# Tuning a minibinder against an HK97 gp10 family phage protein

The target is an HK97 gp10 family phage protein from bacteria, or possibly one domain of it. Its binding site combines a β-strand with neighboring helices that carry both hydrophobic and positively charged side chains.

Target sequence: MGTKVKVALYPNKIRKLQEIAQKAFELTVEAVLSDIRMSQTVPKNTGELERSGFVEIDVKKMVAKIIFDEPYARRLYWHPEYDFRQDKNQYAGGLWMQTYIDGEKRHFVKETYGKFLKQLGGGLVT

Starting minibinder, 78 residues: LVLYLAFNPRPNPKPGGKGDDGSELRFEMTVALLEVLRDAGELTKEQLEEFKRRFREAEDDDEFFEVYDDLLRFLEEQ

Here is the predicted structure of the unmutated complex.
């Protein structure tokens, strides 16, 4: 019944979509680091390891790193069999980032990214 | 110690992880983008499934970004 009207998206809207996707990616990476800290999974005595975490983002390549910059980080991460004190971080153990890759939180990244896309894209996509 | 999260897939530089070395995270984020576009009326369900299939079948960064560029061109032409 209607003639289909071809409507081109304005170039500004496509550029804004790309910017929203990038911003949502940045926010998602920060949210992962925050969730790691709040999950009480990082080995903790004085909190130096947990506080050492930070994010580096290459915006042009859309690549991000979550980095724990303590001399012991790699050792503790790859040795989940160590006895970790759990009176400060209740779930302290190794592999505190692996759960987002193939563990219980494997959906966290997708769900968080989708949420930020919707929040940021309200002016662009609707 | 570094965890790589990329829109472009990259091998995880750490040894011997199980399964996904970053490619599943990229695909899952891409699906989230497609779902937002579908919900906004920019893609039909059939178009979403076709783009999802093409993204999943991409074997390297070049193929992935070819699909991404096709998606953007499709959106421009509407």
């Amino acid at each position: 019944m209607g003639t289909k009207v071809k409507v081109a998206l304005y170039p500004n809207k496509i550029r804004k979509l790309q910017e929203i996707a990038q911003k949502a990616f940045e926010l998602t990476v920060e949210a992962v680091l925050s969730d790691i800290r709040m999950s009480q999974t990082v080995p903790k005595n004085t909190g130096e390891l947990e506080r050492s975490g930070f994010v580096e983002i290459d915006v042009k390549k859309m690549v991000a790193k979550i980095i724990f910059d303590e001399p012991y980080a790699r050792r503790l991460y790859w040795h989940p069999e160590y006895d970790f004190r759990q009176d400060k971080n209740q779930y302290a153990g190794g592999l505190w980032m692996q759960t987002y890759i193939d563990g219980e939180k494997r959906h966290f990244v997708k769900e968080t990214y989708g949420k930020f896309l919707k929040q940021l894209g309200g002016g662009l996509v609707t | 110690l570094v965890l790589y999260l990329a829109f472009n897939p990259r091998p995880n530089p750490k040894p011997g992880g199980k399964g996904d070395d970053g490619s599943e995270l990229r695909f899952e984020m891409t699906v989230a983008l497609l779902e937002v576009l579908r919900d906004a009326g920019e893609l039909t369900k059939e178009q979403l499934e076709e783009f999802k299939r093409r993204f999943r079948e991409a074997e390297d960064d070049d193929e992935f970004f070819e699909v991404y560029d096709d998606l953007l061109r499709f959106l421009e032409e509407q």

All structures here are predicted, and every binding outcome is computed from them rather than measured. Each mutant is built on the best design so far, called the reference, and compared with it.

At the start, the binder's N-terminal strand pairs with the target's strand from M62 to F68. Its first helix lies against target V109, K110, Y113 and L117, and its third helix reaches target Q18.

## 1. Position 20

D to M at position 20 leaves the binder about equally good in the prediction. In this loop, D20 only grazes target I101, while the greasier methionine rests on it. The pose shifts, and binder V31 loses target K110 as binder F65 gains target K61. The starting design remains the reference.

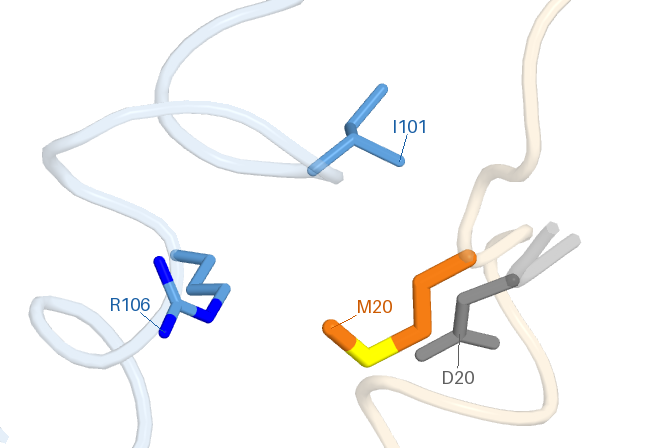
D to M at position 20 near target I101 and R106, with the old side chain gray, the new one orange and target residues blue. Only one of the repeated predictions is pictured each time, with dashes for its possible hydrogen bonds; the text goes by what most predictions agree on, which may be fewer bonds.

## 2. Positions 31, 33 and 75

With V to Y at position 31, L to D at position 33 and L to N at position 75, predicted affinity is far lower. No reliable bound arrangement emerges. In the reference, binder V31 touches target K110, binder L33 meets target L117, and binder L75 skims target I14 and L17. A charge facing L117 could be costly, though the mutations cannot be separated.

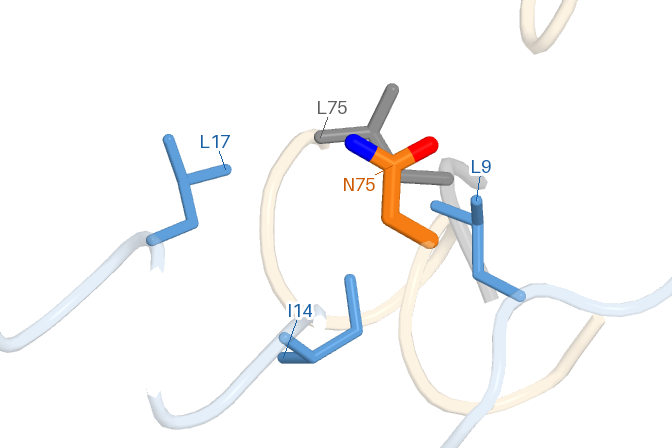
L to N at position 75, laid onto the earlier pose, with target L9, I14 and L17.

## 3. Positions 24, 28 and 76

For E to K at position 24, E to D at position 28 and E to Q at position 76, the computed verdict is a large improvement. Binder E24 has no steady partner, but K24 donates hydrogen bonds to the backbone of target I101 and R106, which a carboxylate cannot do. The shorter D28 eases off target K110, Q76 meets target P11, and binder D21 gains target I101.

The binder's strand also sits differently in this model, with L1 against target F25 and M62 and F7 against target Y77. No single mutation can take the credit, and all three carry forward in the new reference.

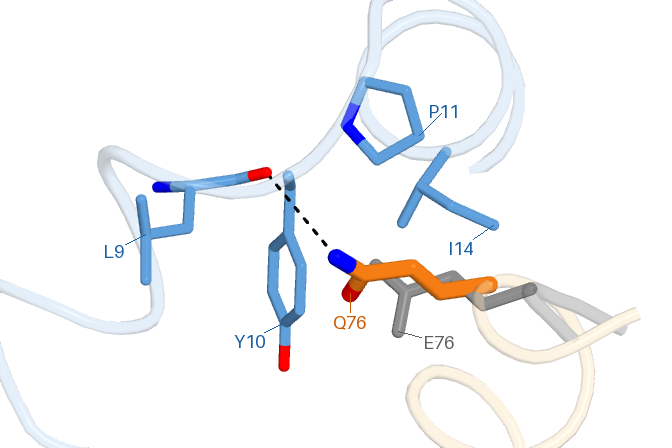
E to Q at position 76, with target L9, Y10, P11 and I14.

## 4. Position 32

Changing A to T at position 32 is expected to make a much weaker binder. A32, in the first helix, sits against target K110, whereas threonine meets target Y113. Binder K24 loses its hydrogen bonds, and binder V31 loses target K110. The branched side chain may nudge the helix out of a close fit.

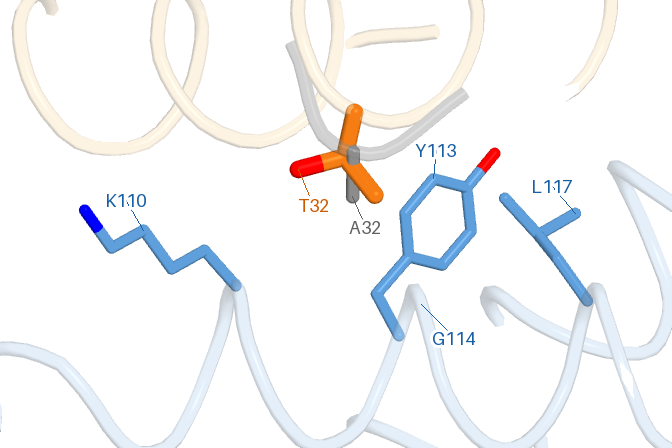
A to T at position 32, with target K110, Y113, G114 and L117.

## 5. Positions 12, 28 and 42

Following N to S at position 12, D to E at position 28 and E to D at position 42, the complex shows impaired binding in the model. Contacts at positions 12 and 28 hardly change. Binder E42 forms a salt bridge with target K13 that D42 lacks, perhaps because it is too short. Binder K24 also loses its bond to target R106.

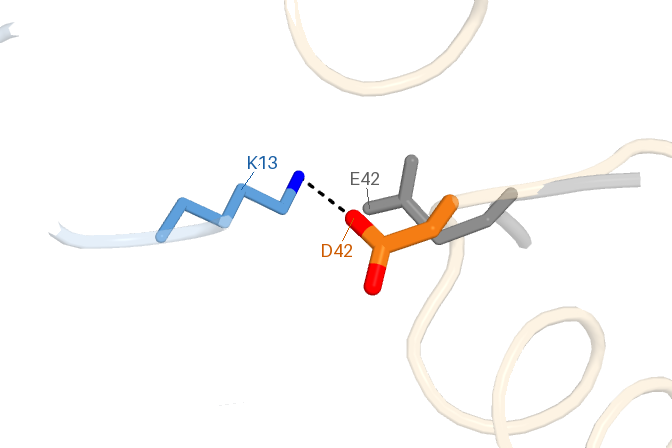
E to D at position 42, with target K13.

## 6. Positions 35, 39 and 40

E to Y at position 35, D to P at position 39 and A to E at position 40 leave predicted binding far weaker. The binder cannot be placed with confidence. Plausible causes include removing E35's salt bridge to target K110, putting proline in a helix, and adding charge where A40 meets target V125.

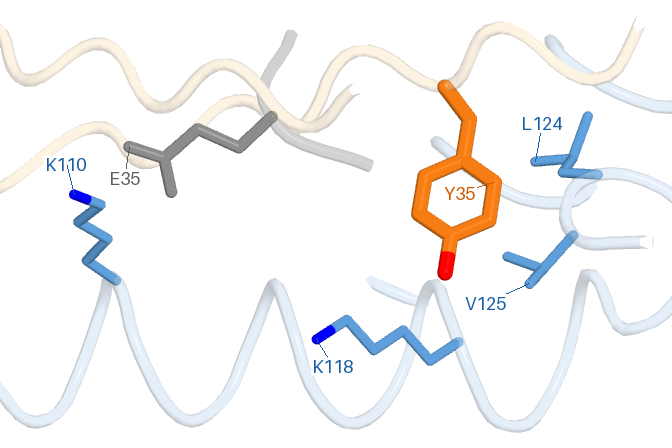
E to Y at position 35, laid onto the earlier pose, with target K110, K118, L124 and V125.

## 7. Positions 6, 28 and 73

With A to M at position 6, D to S at position 28 and R to I at position 73, modelled affinity is lower. None of these positions has more than a glancing contact before or after. The cost may be indirect, since binder K24 loses its bonds to target I101 and R106.

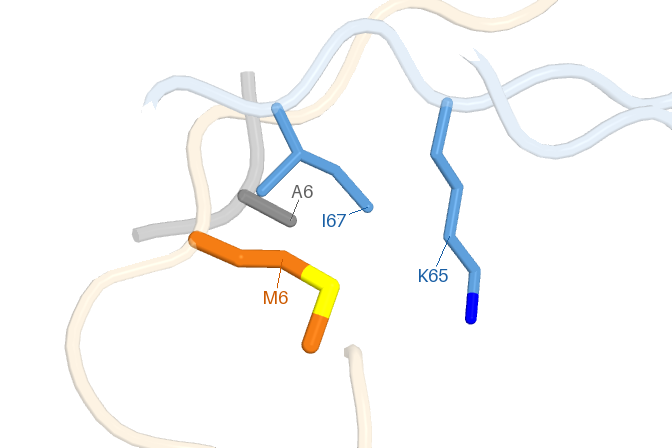
A to M at position 6, with target K65 and I67.

## 8. Positions 1, 7 and 31

For L to T at position 1, F to I at position 7 and V to D at position 31, the predicted verdict is no real change. The pose shifts. Binder T1 leaves the target's F25 and M62, while I7 settles against target F25, V29 and I66 and pairs with the backbone of A64. Binder L3 gains a backbone bond to target F68, but binder D31 only brushes K110. Gains and losses may cancel, and the reference stays.

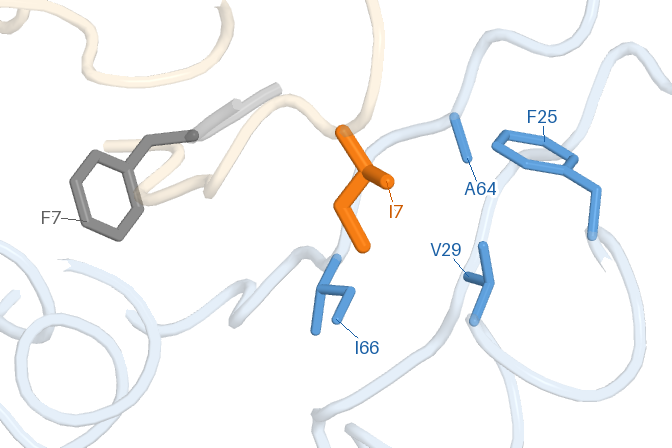
F to I at position 7, with the old binder laid onto the new pose, beside target F25, V29, A64 and I66.

## 9. Positions 25, 73 and 75

Changing L to F at position 25, R to W at position 73 and L to K at position 75 is expected to weaken binding. Binder L25 rests on target V109, and phenylalanine also reaches Y100 and I101. The other new side chains scarcely touch the target. Binder D21's packing and K24's hydrogen bond at target I101 disappear, possibly crowded out by the ring. Binder E42's salt bridge goes too.

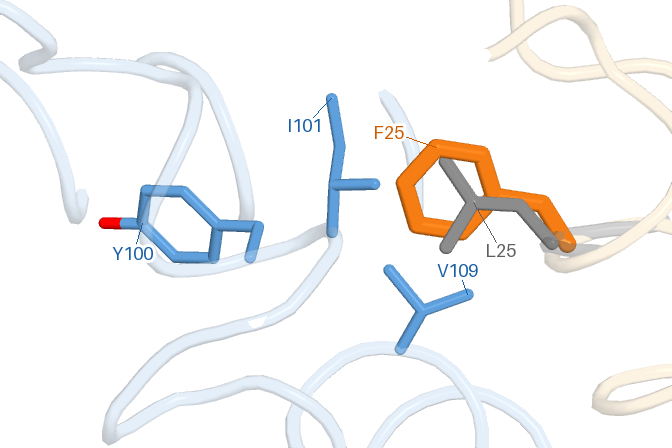
L to F at position 25, with target Y100, I101 and V109.

## 10. Position 37

Following L to A at position 37, modelled binding is greatly impaired. Neither side chain has a steady target contact, so direct contacts do not explain this. Leucine may support the binder's own helix packing: without it, binder L72 loses target I14 and binder L75 moves onto target L17.

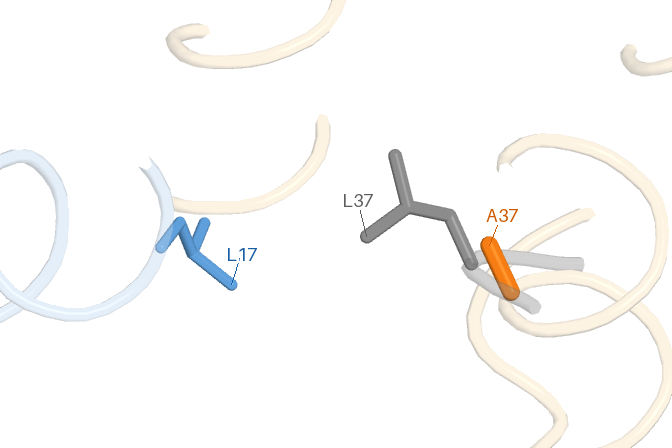
L to A at position 37, with target L17.

## 11. Positions 29, 35 and 40

M to W at position 29, E to Y at position 35 and A to V at position 40 leave a far weaker binder in the prediction. No dependable pose is found. The flexible binder M29 fits among target F25, V109 and Y113, where tryptophan may be too bulky. The mutant also removes the charge that pairs with target K110 and enlarges the residue facing target V125.

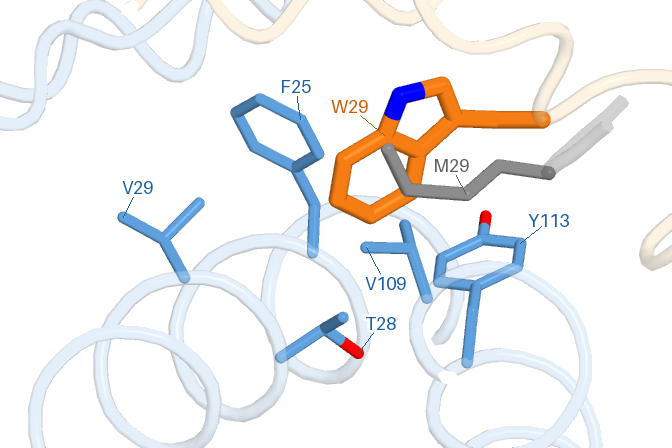
M to W at position 29, with target F25, T28, V29, V109 and Y113.

## 12. Positions 3, 32 and 65

With L to F at position 3, A to Y at position 32 and F to E at position 65, computed affinity is far lower. The binder's placement becomes uncertain. In the reference, L3 touches target V29 and A64, and F65 skims target K61 and M62. Since even threonine is costly at position 32, tyrosine beside target K110 is a likely contributor.

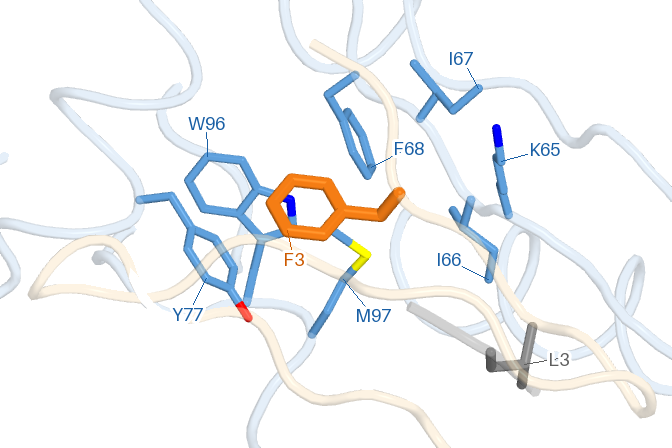
L to F at position 3, laid onto the earlier pose, with target K65, I66, I67, F68, Y77, W96 and M97.

## 13. Position 65

For F to L at position 65, the computed verdict is no real departure from the reference. F65, in the third helix, only grazes target K61 and M62, and leucine makes no steady contact. That light touch seems dispensable.

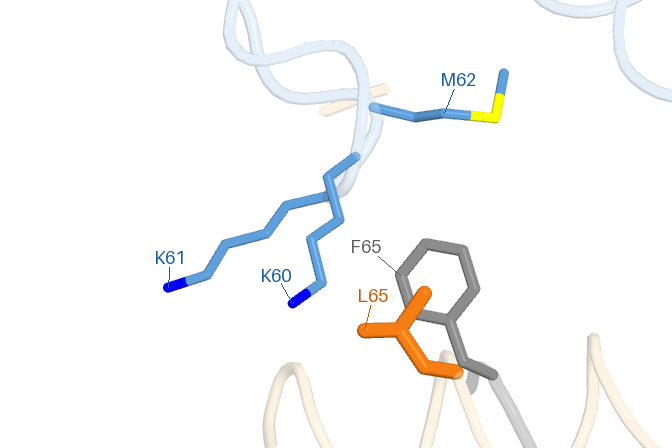
F to L at position 65, with target K60, K61 and M62.

## 14. Position 35

Changing E to R at position 35 is expected to make a much weaker binder. E35 pairs with target K110, whereas the mutant has no trustworthy pose. Arginine presumably turns attraction into repulsion, and this lone mutation is the clearest evidence that position 35 matters.

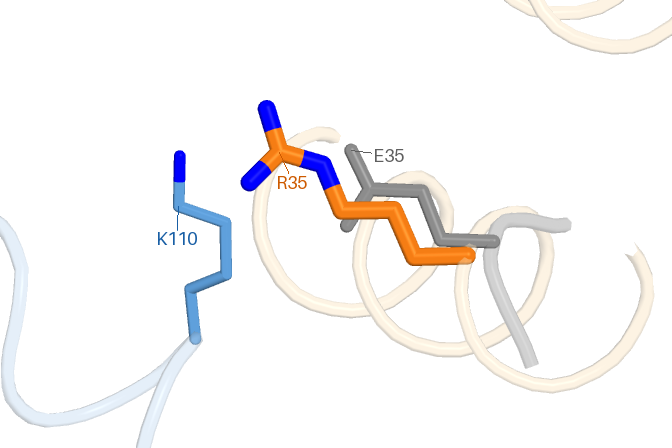
E to R at position 35, with target K110.

## 15. Position 25

Following L to Y at position 25, predicted binding is impaired. Tyrosine keeps leucine's contact with target V109, adds I101 and hydrogen-bonds to the backbone of Y100. As with phenylalanine, however, binder D21's packing and K24's bond at target I101 vanish. A ring here seems to displace more than it contributes.

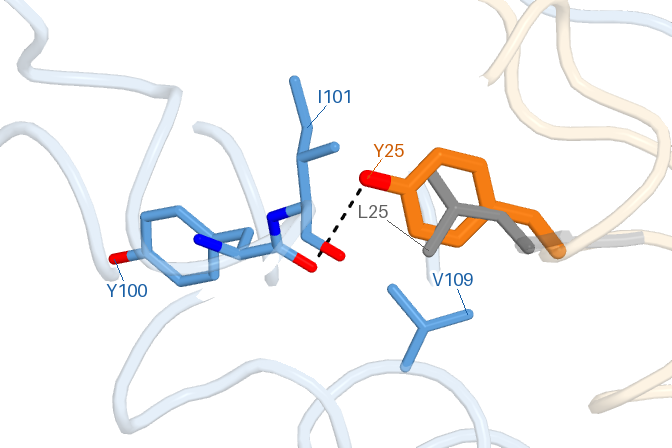
L to Y at position 25, with target Y100, I101 and V109.

## 16. Position 65

F to M at position 65 leaves the binder about equally good in the model. Methionine gives up the faint contact with target K61 and M62, and binder V31 slips off target K110. Like leucine, it appears to be an adequate hydrophobic substitute, but neither is carried forward.

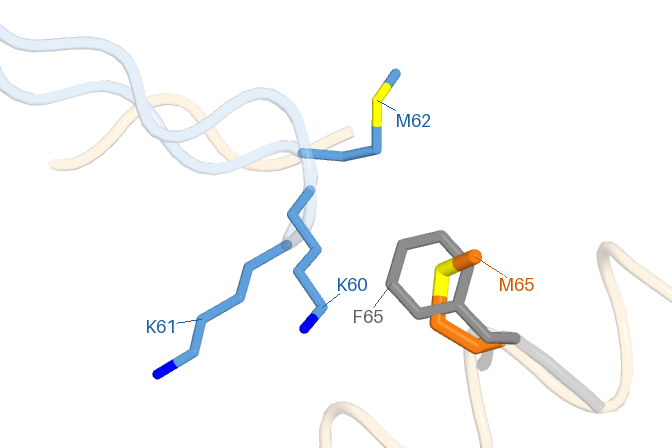
F to M at position 65, with target K60, K61 and M62.

## 17. Positions 4, 6 and 32

With Y to L at position 4, A to K at position 6 and A to F at position 32, predicted affinity is far lower. No convincing complex forms. In the reference, binder Y4 lies on target K65, and A6 skims the same strand. Bulk at position 32, against target K110, is again a suspect, though a lysine near target K65 could also hurt.

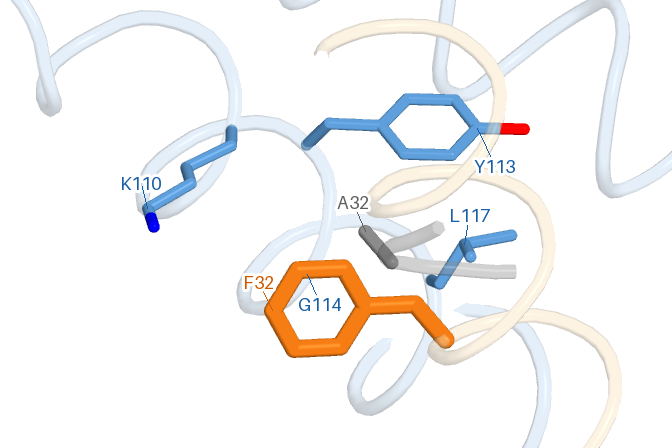
A to F at position 32, with target K110, Y113, G114 and L117.

## 18. Position 4

For Y to A at position 4, the computed verdict is essentially no change. Y4 lies against target K65 and shares a backbone bond with I66, while alanine only brushes A64 and K65. The pose shifts, and binder K24 gains packing on target I101. The ring seems unnecessary, but the reference stays.

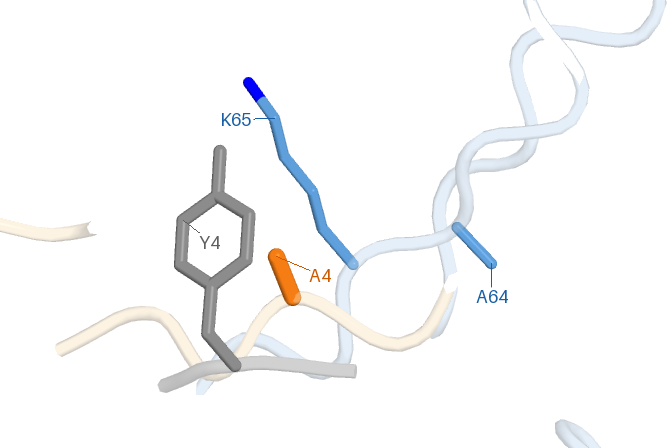
Y to A at position 4, with target A64 and K65.

## 19. Position 1

Changing L to S at position 1 is expected to make a stronger binder. L1 occupies target F25 and M62, whereas serine lightly touches R74 in a shifted pose. Binder L3 gains a backbone bond to target F68 and contacts with A73 and R74, and binder F7 now covers target F25.

Removing the greasy tip may let the strand settle into a better register. Threonine accompanies a similar shift without a gain in mutant 8, where the other mutations may offset it. This mutant becomes the reference.

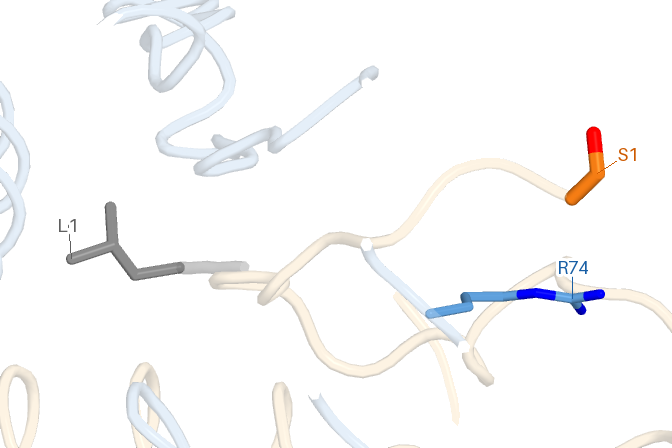
L to S at position 1, with the old binder laid onto the new pose, beside target R74.

## The resulting design

Mutant 19 is the best design, with a confidently modelled interface and far better predicted binding than the start. It carries L to S at position 1, E to K at position 24, E to D at position 28 and E to Q at position 76.

Final sequence: SVLYLAFNPRPNPKPGGKGDDGSKLRFDMTVALLEVLRDAGELTKEQLEEFKRRFREAEDDDEFFEVYDDLLRFLQEQ

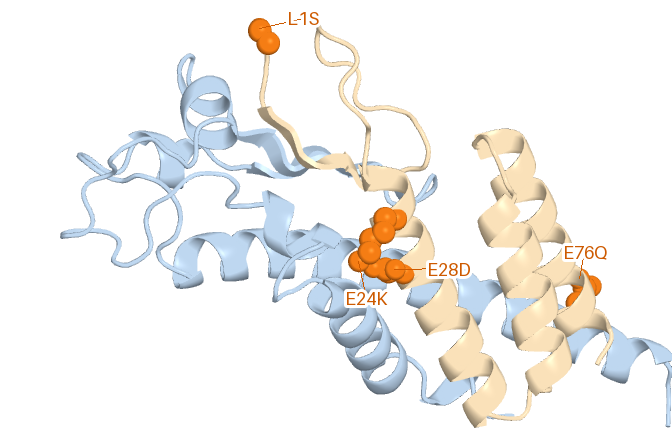
The final complex, with the target pale blue, the binder pale orange and side chains that differ from the start as orange spheres.

## What this target wants

The predictions favor a binder strand whose L3, L5 and F7 pair with the backbone of target F68, I66 and A64 while burying their hydrophobic side chains. A small polar serine suits position 1.

In the first helix, they favor a tiny alanine at 32 and an acidic glutamate at 35, both facing target K110. Position 25 prefers leucine to a ring. Binder M29 and L33 cover hydrophobic surface, although neither is tested alone. Lysine at 24 reaches the target backbone, and every mutant seen to lose any of those bonds has weaker predicted binding. Farther out, binder E42 pairs with target K13, and binder Q76 rests on target Y10 and I14.

Binder positions 4 and 65 tolerate the single substitutions tried. The predictions argue against bulk at 32, positive charge at 35, aromatics at 25, and trimming L37, which matters even without a steady target contact.